The target was an RND transporter from Pseudomonadaceae, possibly a single domain of it, with the sequence: MKKPLLIAALAALFSLPLQAADPAPLSQGEVRKVDAAAQKITLRHGPIASIGMPPMTMVFEVEPGSLLEGVEAGDKVRFQARQEGNRYIVTELQVVEQ

The starting binder was a nanobody (VHH) with the sequence: EVQLVESGGGVVQPGGSLRLSCAASGFHISRYYMAWYRQAAGIERELIASITTGGDTYYVDSVKGRFTISRDNSENTMYLQMNSLRAEDTGLYYCARFSPHLTMAIYWGQGTLVTVSS

Structure prediction before any mutation:
């Protein structure tokens, strides 16, 4: 009796999405500093629901660094961030048009 | 050594009140963003309330109007006053410290258990 199918069932478990809720709305913030060479941005931001972060001013890594093109201190932005251990990374960034 | 020690948890009936304390050592709480989180069984730890270095507070909608975060800098202690408690408030409550600067290590306490049941 061969039982080859149990291994295939386990593979499906590794593809489950980790989002616990609807995609979080973009977070909001104000740019305090841009360091394009280091691929970092300092934001004074509202809550970031997707990672459970309260309002604060903090430095984020940016991936890809091209998201920083045209971004300046004082800009109001919408963004998404993810957490990888102690690293906090902006993955979407949009300057708010008036 | 950074330490955060929560206390004040217990068993309380719906509609009741508890006051949680987070005693900090190894740093001054006035210099850091501080927050309360809770974790119910089978759920990820969720933000409840926070206080900035300047004293500005934030609450998630589910606790706004019922919970109050505060701090006493002279006692180096943060508080969570919880009123009108509901069964869904049951969980392990953690205090957390966030860096106000570039490095984002989050320091957690061990938690204090709140059980809301009749």
């Amino acid at each position: 009796m061969k039982k080859p199918l149990l291994i295939a069932a386990l593979a499906a478990l590794f593809s489950l999405p980790l989002q616990a809720a609807d995609p979080a709305p973009l977070s909001q913030g104000e740019v305090r500093k841009v360091d394009a060479a280091a691929q970092k941005i300092t934001l004074r931001h509202g809550p970031i629901a997707s990672i459970g972060m309260p309002p604060m001013t903090m430095v984020f890594e940016v991936e890809p660094g091209s998201l920083l093109e045209g971004v300046e201190a004082g800009d109001k932005v919408r963004f998404q961030a993810r957490q990888e251990g102690n690293r906090y990374i902006v993955t979407e960034l949009q300057v708010v048009e008036q | 050594e950074v330490q955060l020690v929560e206390s004040g948890g217990g068993v309380v009936q719906p509609g009741g009140s508890l006051r949680l304390s987070c005693a900090a050592s190894g740093f001054h709480i006035s210099r850091y963003y501080m927050a309360w989180y809770r974790q119910a069984a089978g759920i990820e730890r969720e933000l409840i309330a926070s206080i900035t270095t300047g004293g500005d507070t934030y609450y998630v909608d589910s606790v706004k109007g019922r919970f109050t975060i505060s701090r006493d800098n002279s006692e180096n202690t943060m508080y969570l006053q919880m009123n009108s408690l509901r069964a869904e408030d049951t969980g392990l409550y953690y205090c957390a410290r966030f860096s106000p600067h570039l490095t984002m290590a989050i320091y957690w306490g061990q938690g204090t258990l709140v059980t809301v049941s009749s």

The site on the target centred on a stretch rich in proline and methionine, running from a loop (G52 to P55) into a strand (M56 to V59), with K40, P47 and Y88 nearby. Binder L47 and S50 lay against target P54, binder Y58 covered P47 and P55, and binder F98 bridged P54 and M56. Binder M104 rested on target M58 and Y88. The binder's Y37 and Y33 made hydrogen bonds to the target backbone at G52 and T57, respectively, and Y33 also leaned on M56.

Residues are numbered sequentially along each chain, without an antibody numbering scheme. All structures and binding effects described here were computed, and none was measured. Each mutant was built on and compared with the parent sequence, meaning the best design up to that point.

L102E, in CDR3, was predicted to bind much more tightly. The leucine had only grazed target V59, whereas the glutamate formed a salt bridge with target K40, and binder F98 gained a contact with target M53. An acidic side chain probably suited this spot because it could pair with the lysine beside the hydrophobic patch, where leucine had found little to cover. This mutant became the parent sequence.

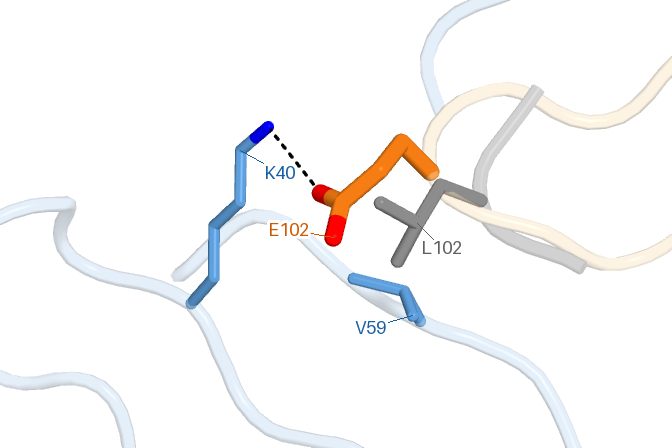
L102E is shown with the old side chain in gray, the new one in orange, and target K40 and V59 in blue. Here and below, any dashes link polar atoms that lie close in one sampled model; the text follows the consensus of the predictions, so the two can differ.

T52V/F98Y, which changed CDR2 and CDR3 together, was predicted to impair binding severely. In the parent sequence, T52 made only glancing contact with target P55, while F98 sat against M53, P54 and M56. The mutant could not be placed reliably on the target, so its contacts were unknown and neither mutation could be singled out.

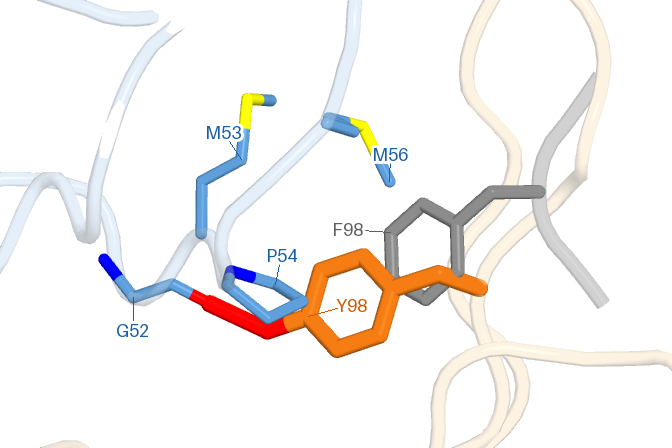
F98Y is shown with target G52, M53, P54 and M56.

The CDR1 mutant Y33T was predicted to bind more weakly. Tyrosine had both covered target M56 and hydrogen-bonded to the backbone of T57, but threonine merely brushed P54, P55 and M56. Binder M104 also lost a contact with target M53. Although threonine has a hydroxyl, it was probably too short to deliver that group to the strand.

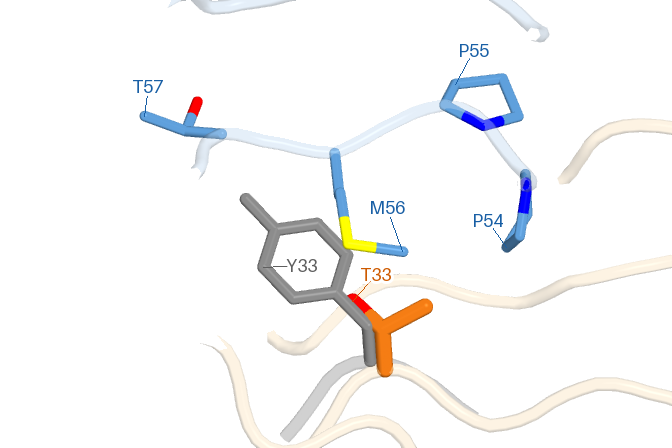
Y33T is shown beside target P54, P55, M56 and T57.

Y58V, in CDR2, was far inferior by the score. The tyrosine had lain across target P47 and P55, and with valine no dependable model of the complex emerged. Aromatic rings stack well on proline rings, so a plausible reading is that the small, branched valine could not span the pair.

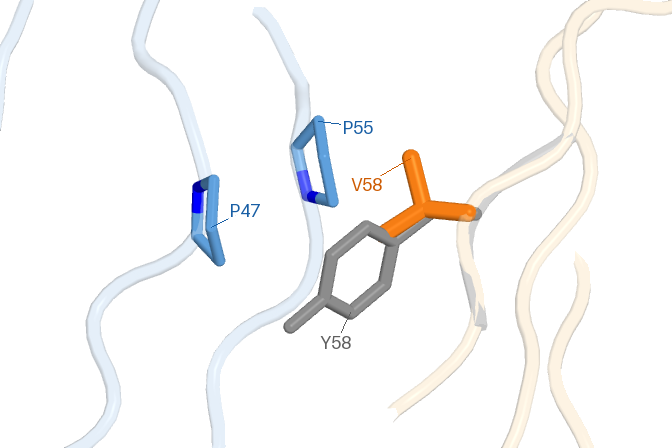
Y58V is overlaid on the parent sequence's pose, with target P47 and P55.

Shortening the acidic CDR3 side chain with E102D was predicted to weaken binding greatly. The salt bridge to target K40 disappeared, and aspartate found no lasting partner. Binder F98 also came away from target M53, and binder P100 from target M58. The charge was unchanged, which suggests that glutamate's extra methylene was needed to reach the lysine with the rest of the loop seated.

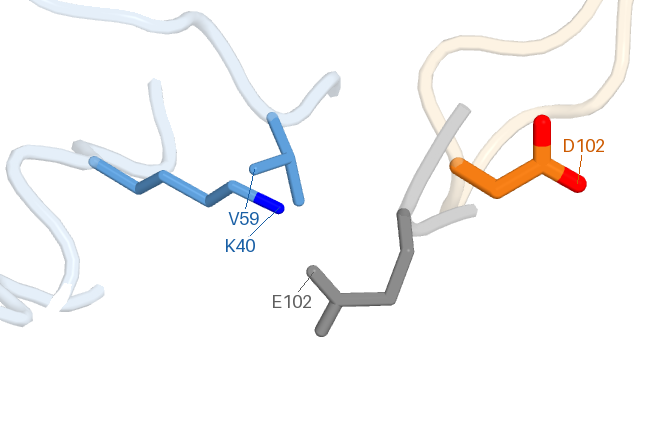
E102D is shown with target K40 and V59.

Y33H/Y58R replaced a tyrosine in each of CDR1 and CDR2 and was predicted to bind far more weakly. The original rings had engaged target M56 and T57 from position 33, and P47 and P55 from position 58. No trustworthy arrangement was found for the mutant. A smaller ring and a charged chain may have matched these largely nonpolar surfaces poorly, but their effects could not be separated.

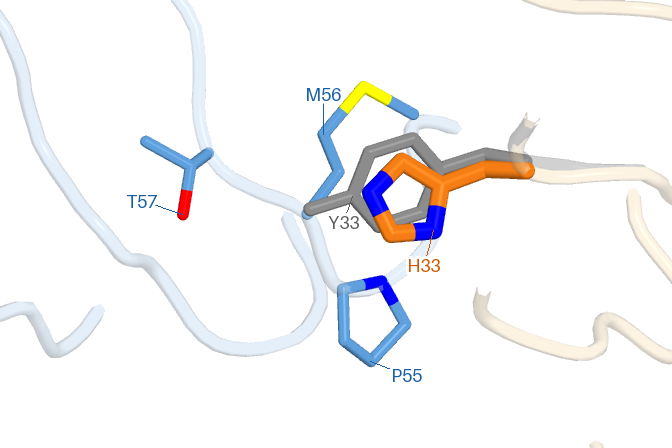
Y33H is overlaid on the parent sequence's pose, with target P55, M56 and T57.

Y33F, which removed only the hydroxyl of the CDR1 tyrosine, was predicted to impair binding strongly. The ring still rested on target M56, but the hydrogen bond to the T57 backbone was gone, as was the contact between binder M104 and target M53. Threonine had lost the same two interactions, pointing to a well-placed hydroxyl as an important part of Y33. The contacts did not explain why phenylalanine cost more than threonine.

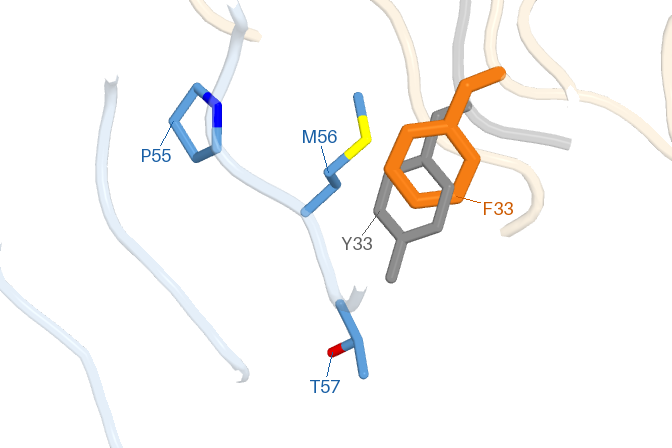
Y33F is shown next to target P55, M56 and T57.

The double mutant Y58I/F98M was far inferior by the score. It removed the CDR2 ring that met target P47 and P55 and the CDR3 ring that met M53, P54 and M56, and its position on the target was uncertain. Both replacements were hydrophobic, so hydrophobicity alone seemed insufficient in at least one of these places.

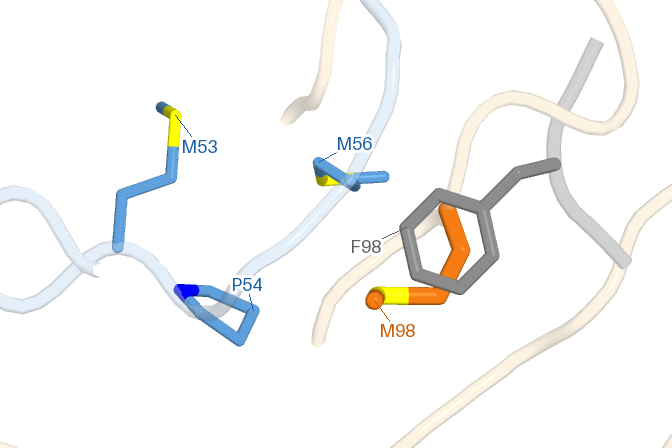
F98M is shown with target M53, P54 and M56.

For S50I/P100S, the prediction was much weaker binding. S50 in CDR2 had fitted against target P54, and P100 in CDR3 against M56 and M58, but the mutant gave no reliable complex to compare. Isoleucine may have crowded a space suited to a small residue, or serine may have loosened the loop and given up nonpolar contact. Neither mutation was tried alone.

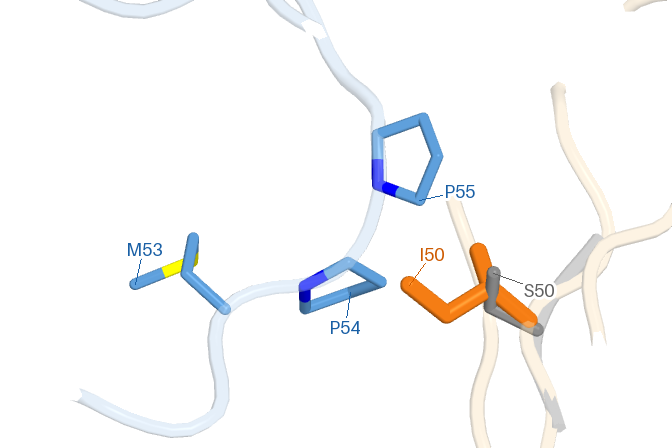
S50I is overlaid on the parent sequence's pose, with target M53, P54 and P55.

F98Y on its own was predicted to impair binding greatly. The CDR3 tyrosine kept phenylalanine's contacts with target P54 and M56 but lost M53, and binder P100 no longer lay against target M58. The added hydroxyl probably fitted poorly among these nonpolar side chains and shifted the loop. This mutation was thus enough for a large loss without T52V, whose own effect remained unknown.

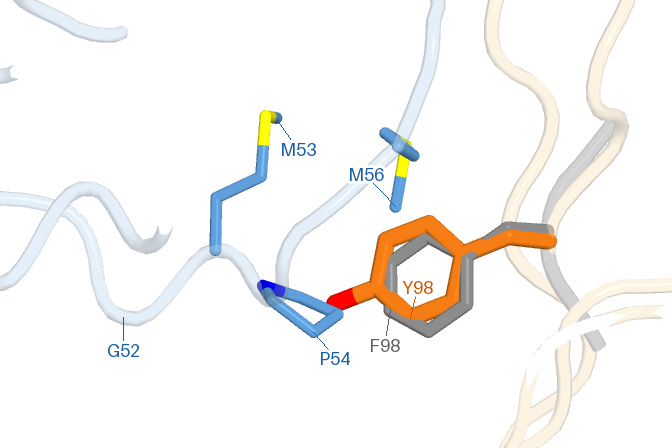
F98Y is shown among target G52, M53, P54 and M56.

F98Y/E102Y placed two tyrosines in CDR3 and was predicted to bind far more weakly. Y98 touched target P54 and M56 and hydrogen-bonded to the G52 backbone. Y102 hydrogen-bonded to target K40, lay against K40, V59, F60 and E61, and made backbone-to-backbone hydrogen bonds with V59 and Y88. However, the salt bridge was gone, and neither Y98 nor binder M104 retained the packing against target M53. The new interactions apparently did not repay those losses, a reminder that a busier interface need not be a more favorable one.

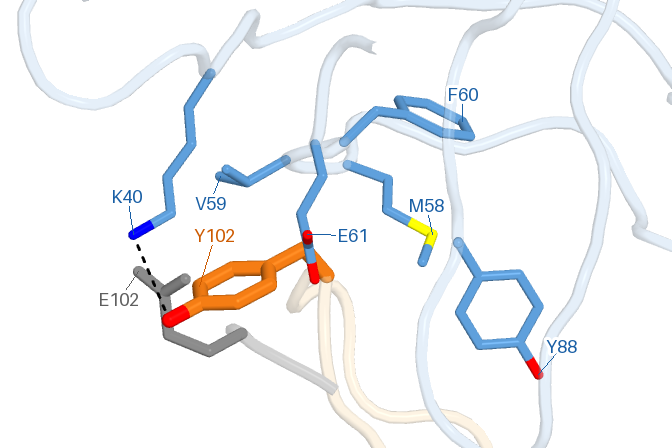
E102Y is shown with the old binder overlaid on the new pose, alongside target K40, M58, V59, F60, E61 and Y88.

Y33H/E102L was far inferior to the parent sequence by the score. It replaced the CDR1 tyrosine that bonded to target T57 and restored the starting leucine in place of the glutamate that paired with K40. No clear binding mode was obtained. The result agreed with the earlier advantage of glutamate over leucine, but left the histidine's share undetermined.

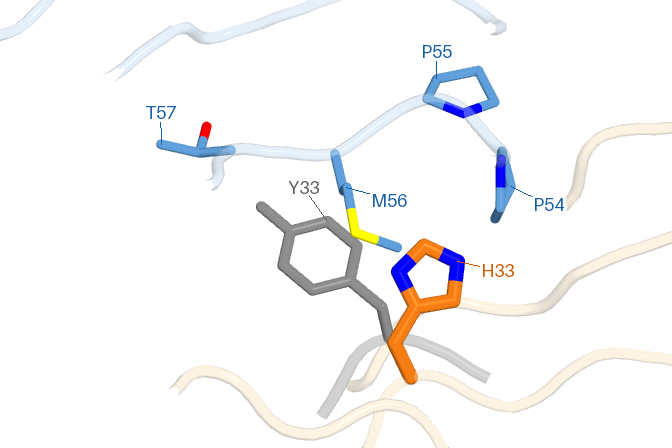
Y33H is shown with target P54, P55, M56 and T57.

T53P, in the binder's CDR2, was predicted to improve binding. Neither threonine nor proline made a persistent contact with the target, so the interface offered no direct explanation. Proline restricts the backbone and may have steadied the loop in a useful shape. The mutation joined L102E in the parent sequence.

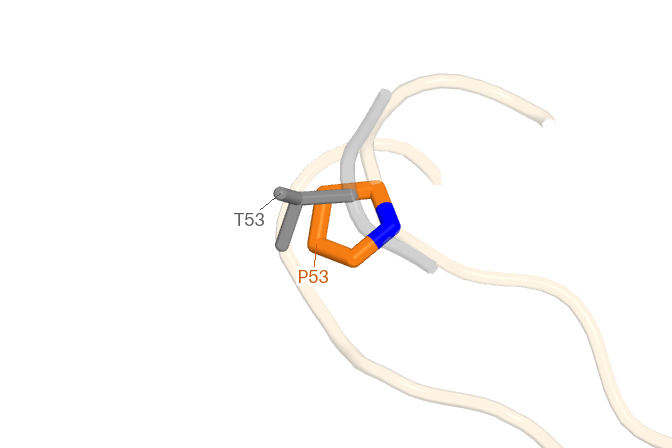
T53P is shown with no target residue near enough to be drawn.

H28T/H101G replaced histidines in CDR1 and CDR3 and was predicted to bind more tightly. Position 28 had no stable contact with the target before or after, and position 101 only skimmed target V59 in both cases. The contacts therefore did not account for the gain. Glycine might have eased a turn beside binder E102, but neither mutation could be credited alone. Both were carried into the parent sequence.

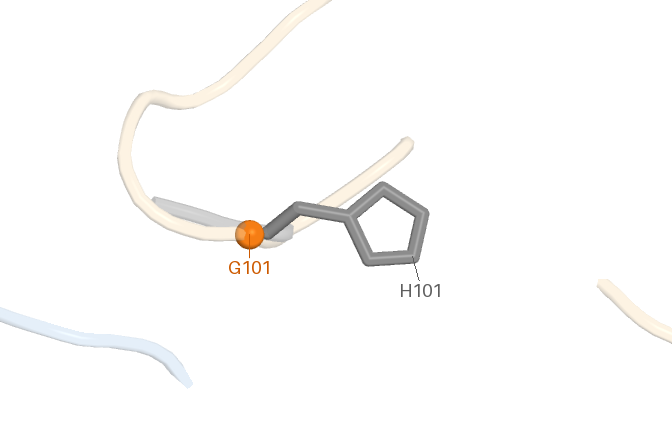
H101G is shown without target residues, as none lies close enough.

F98V, in CDR3, was predicted to bind much more weakly. Valine still met target P54 and M56 but no longer M53, and a new contact between binder T103 and target N86 did not make up the difference. The larger tyrosine and the smaller valine had now both lost M53, suggesting that this spot favored phenylalanine's particular size and nonpolar ring.

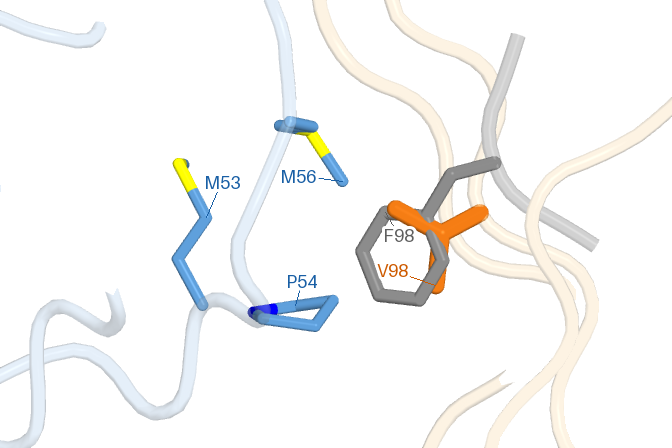
F98V is shown beside target M53, P54 and M56.

Y58V/I106L, spanning CDR2 and CDR3, was predicted to impair binding severely. Y58 had covered target P47 and P55, whereas I106 had only just reached target Y88, and the mutant's placement could not be trusted. Y58V had already been very costly alone in an earlier parent sequence, making it the likelier cause. I106L evidently did not rescue it.

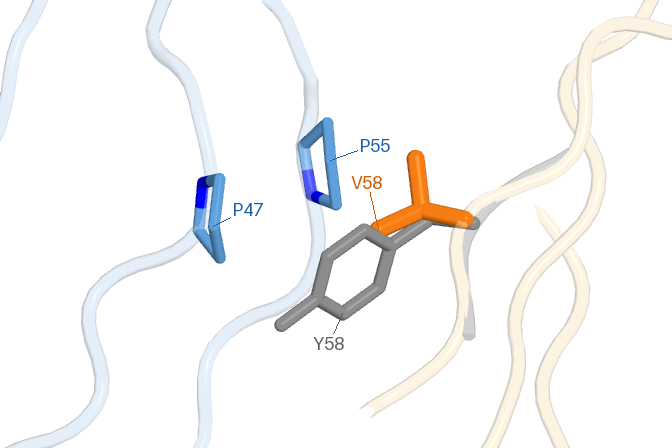
Y58V is superimposed on the parent sequence's pose, next to target P47 and P55.

The best design overall was H28T/T53P/H101G/L102E, predicted to bind much more tightly than the starting nanobody, with the sequence: EVQLVESGGGVVQPGGSLRLSCAASGFTISRYYMAWYRQAAGIERELIASITPGGDTYYVDSVKGRFTISRDNSENTMYLQMNSLRAEDTGLYYCARFSPGETMAIYWGQGTLVTVSS

Its interface was modelled with confidence and kept the starting contacts. In addition, binder F98 and M104 both lay against target M53, and binder P100 against target M58. The salt bridge from E102 to target K40 was not among the firm contacts of this model, so that pairing was less certain than the predicted benefit of glutamate itself.

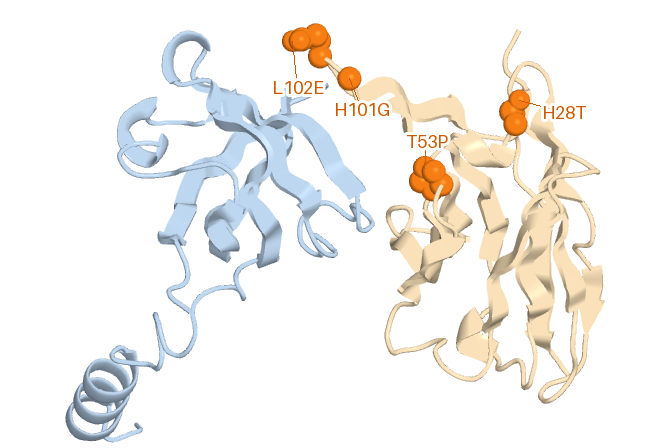
The final complex is shown with the target in pale blue, the binder in pale orange, and the side chains that differ from the start as orange spheres.

For this target, the predictions favored a binder that covered the prolines and methionines with well-fitted side chains and hydrogen-bonded to the adjacent backbone. On the binder, that meant phenylalanine at 98 for target M53, P54 and M56, tyrosine at 58 for P47 and P55, and tyrosine at 33, hydroxyl included, for M56 and T57. Position 102 did best with glutamate, an acid long enough to reach target K40. Binder Y37, L47, S50, P100 and M104 completed the interface, though none was tested alone. Proline at binder position 53 and the pair H28T/H101G helped without adding contacts. The predictions argued against shrinking the aromatic residues, removing the hydroxyl at 33, adding one at 98, shortening or neutralizing the acid at 102, and combining S50I with P100S.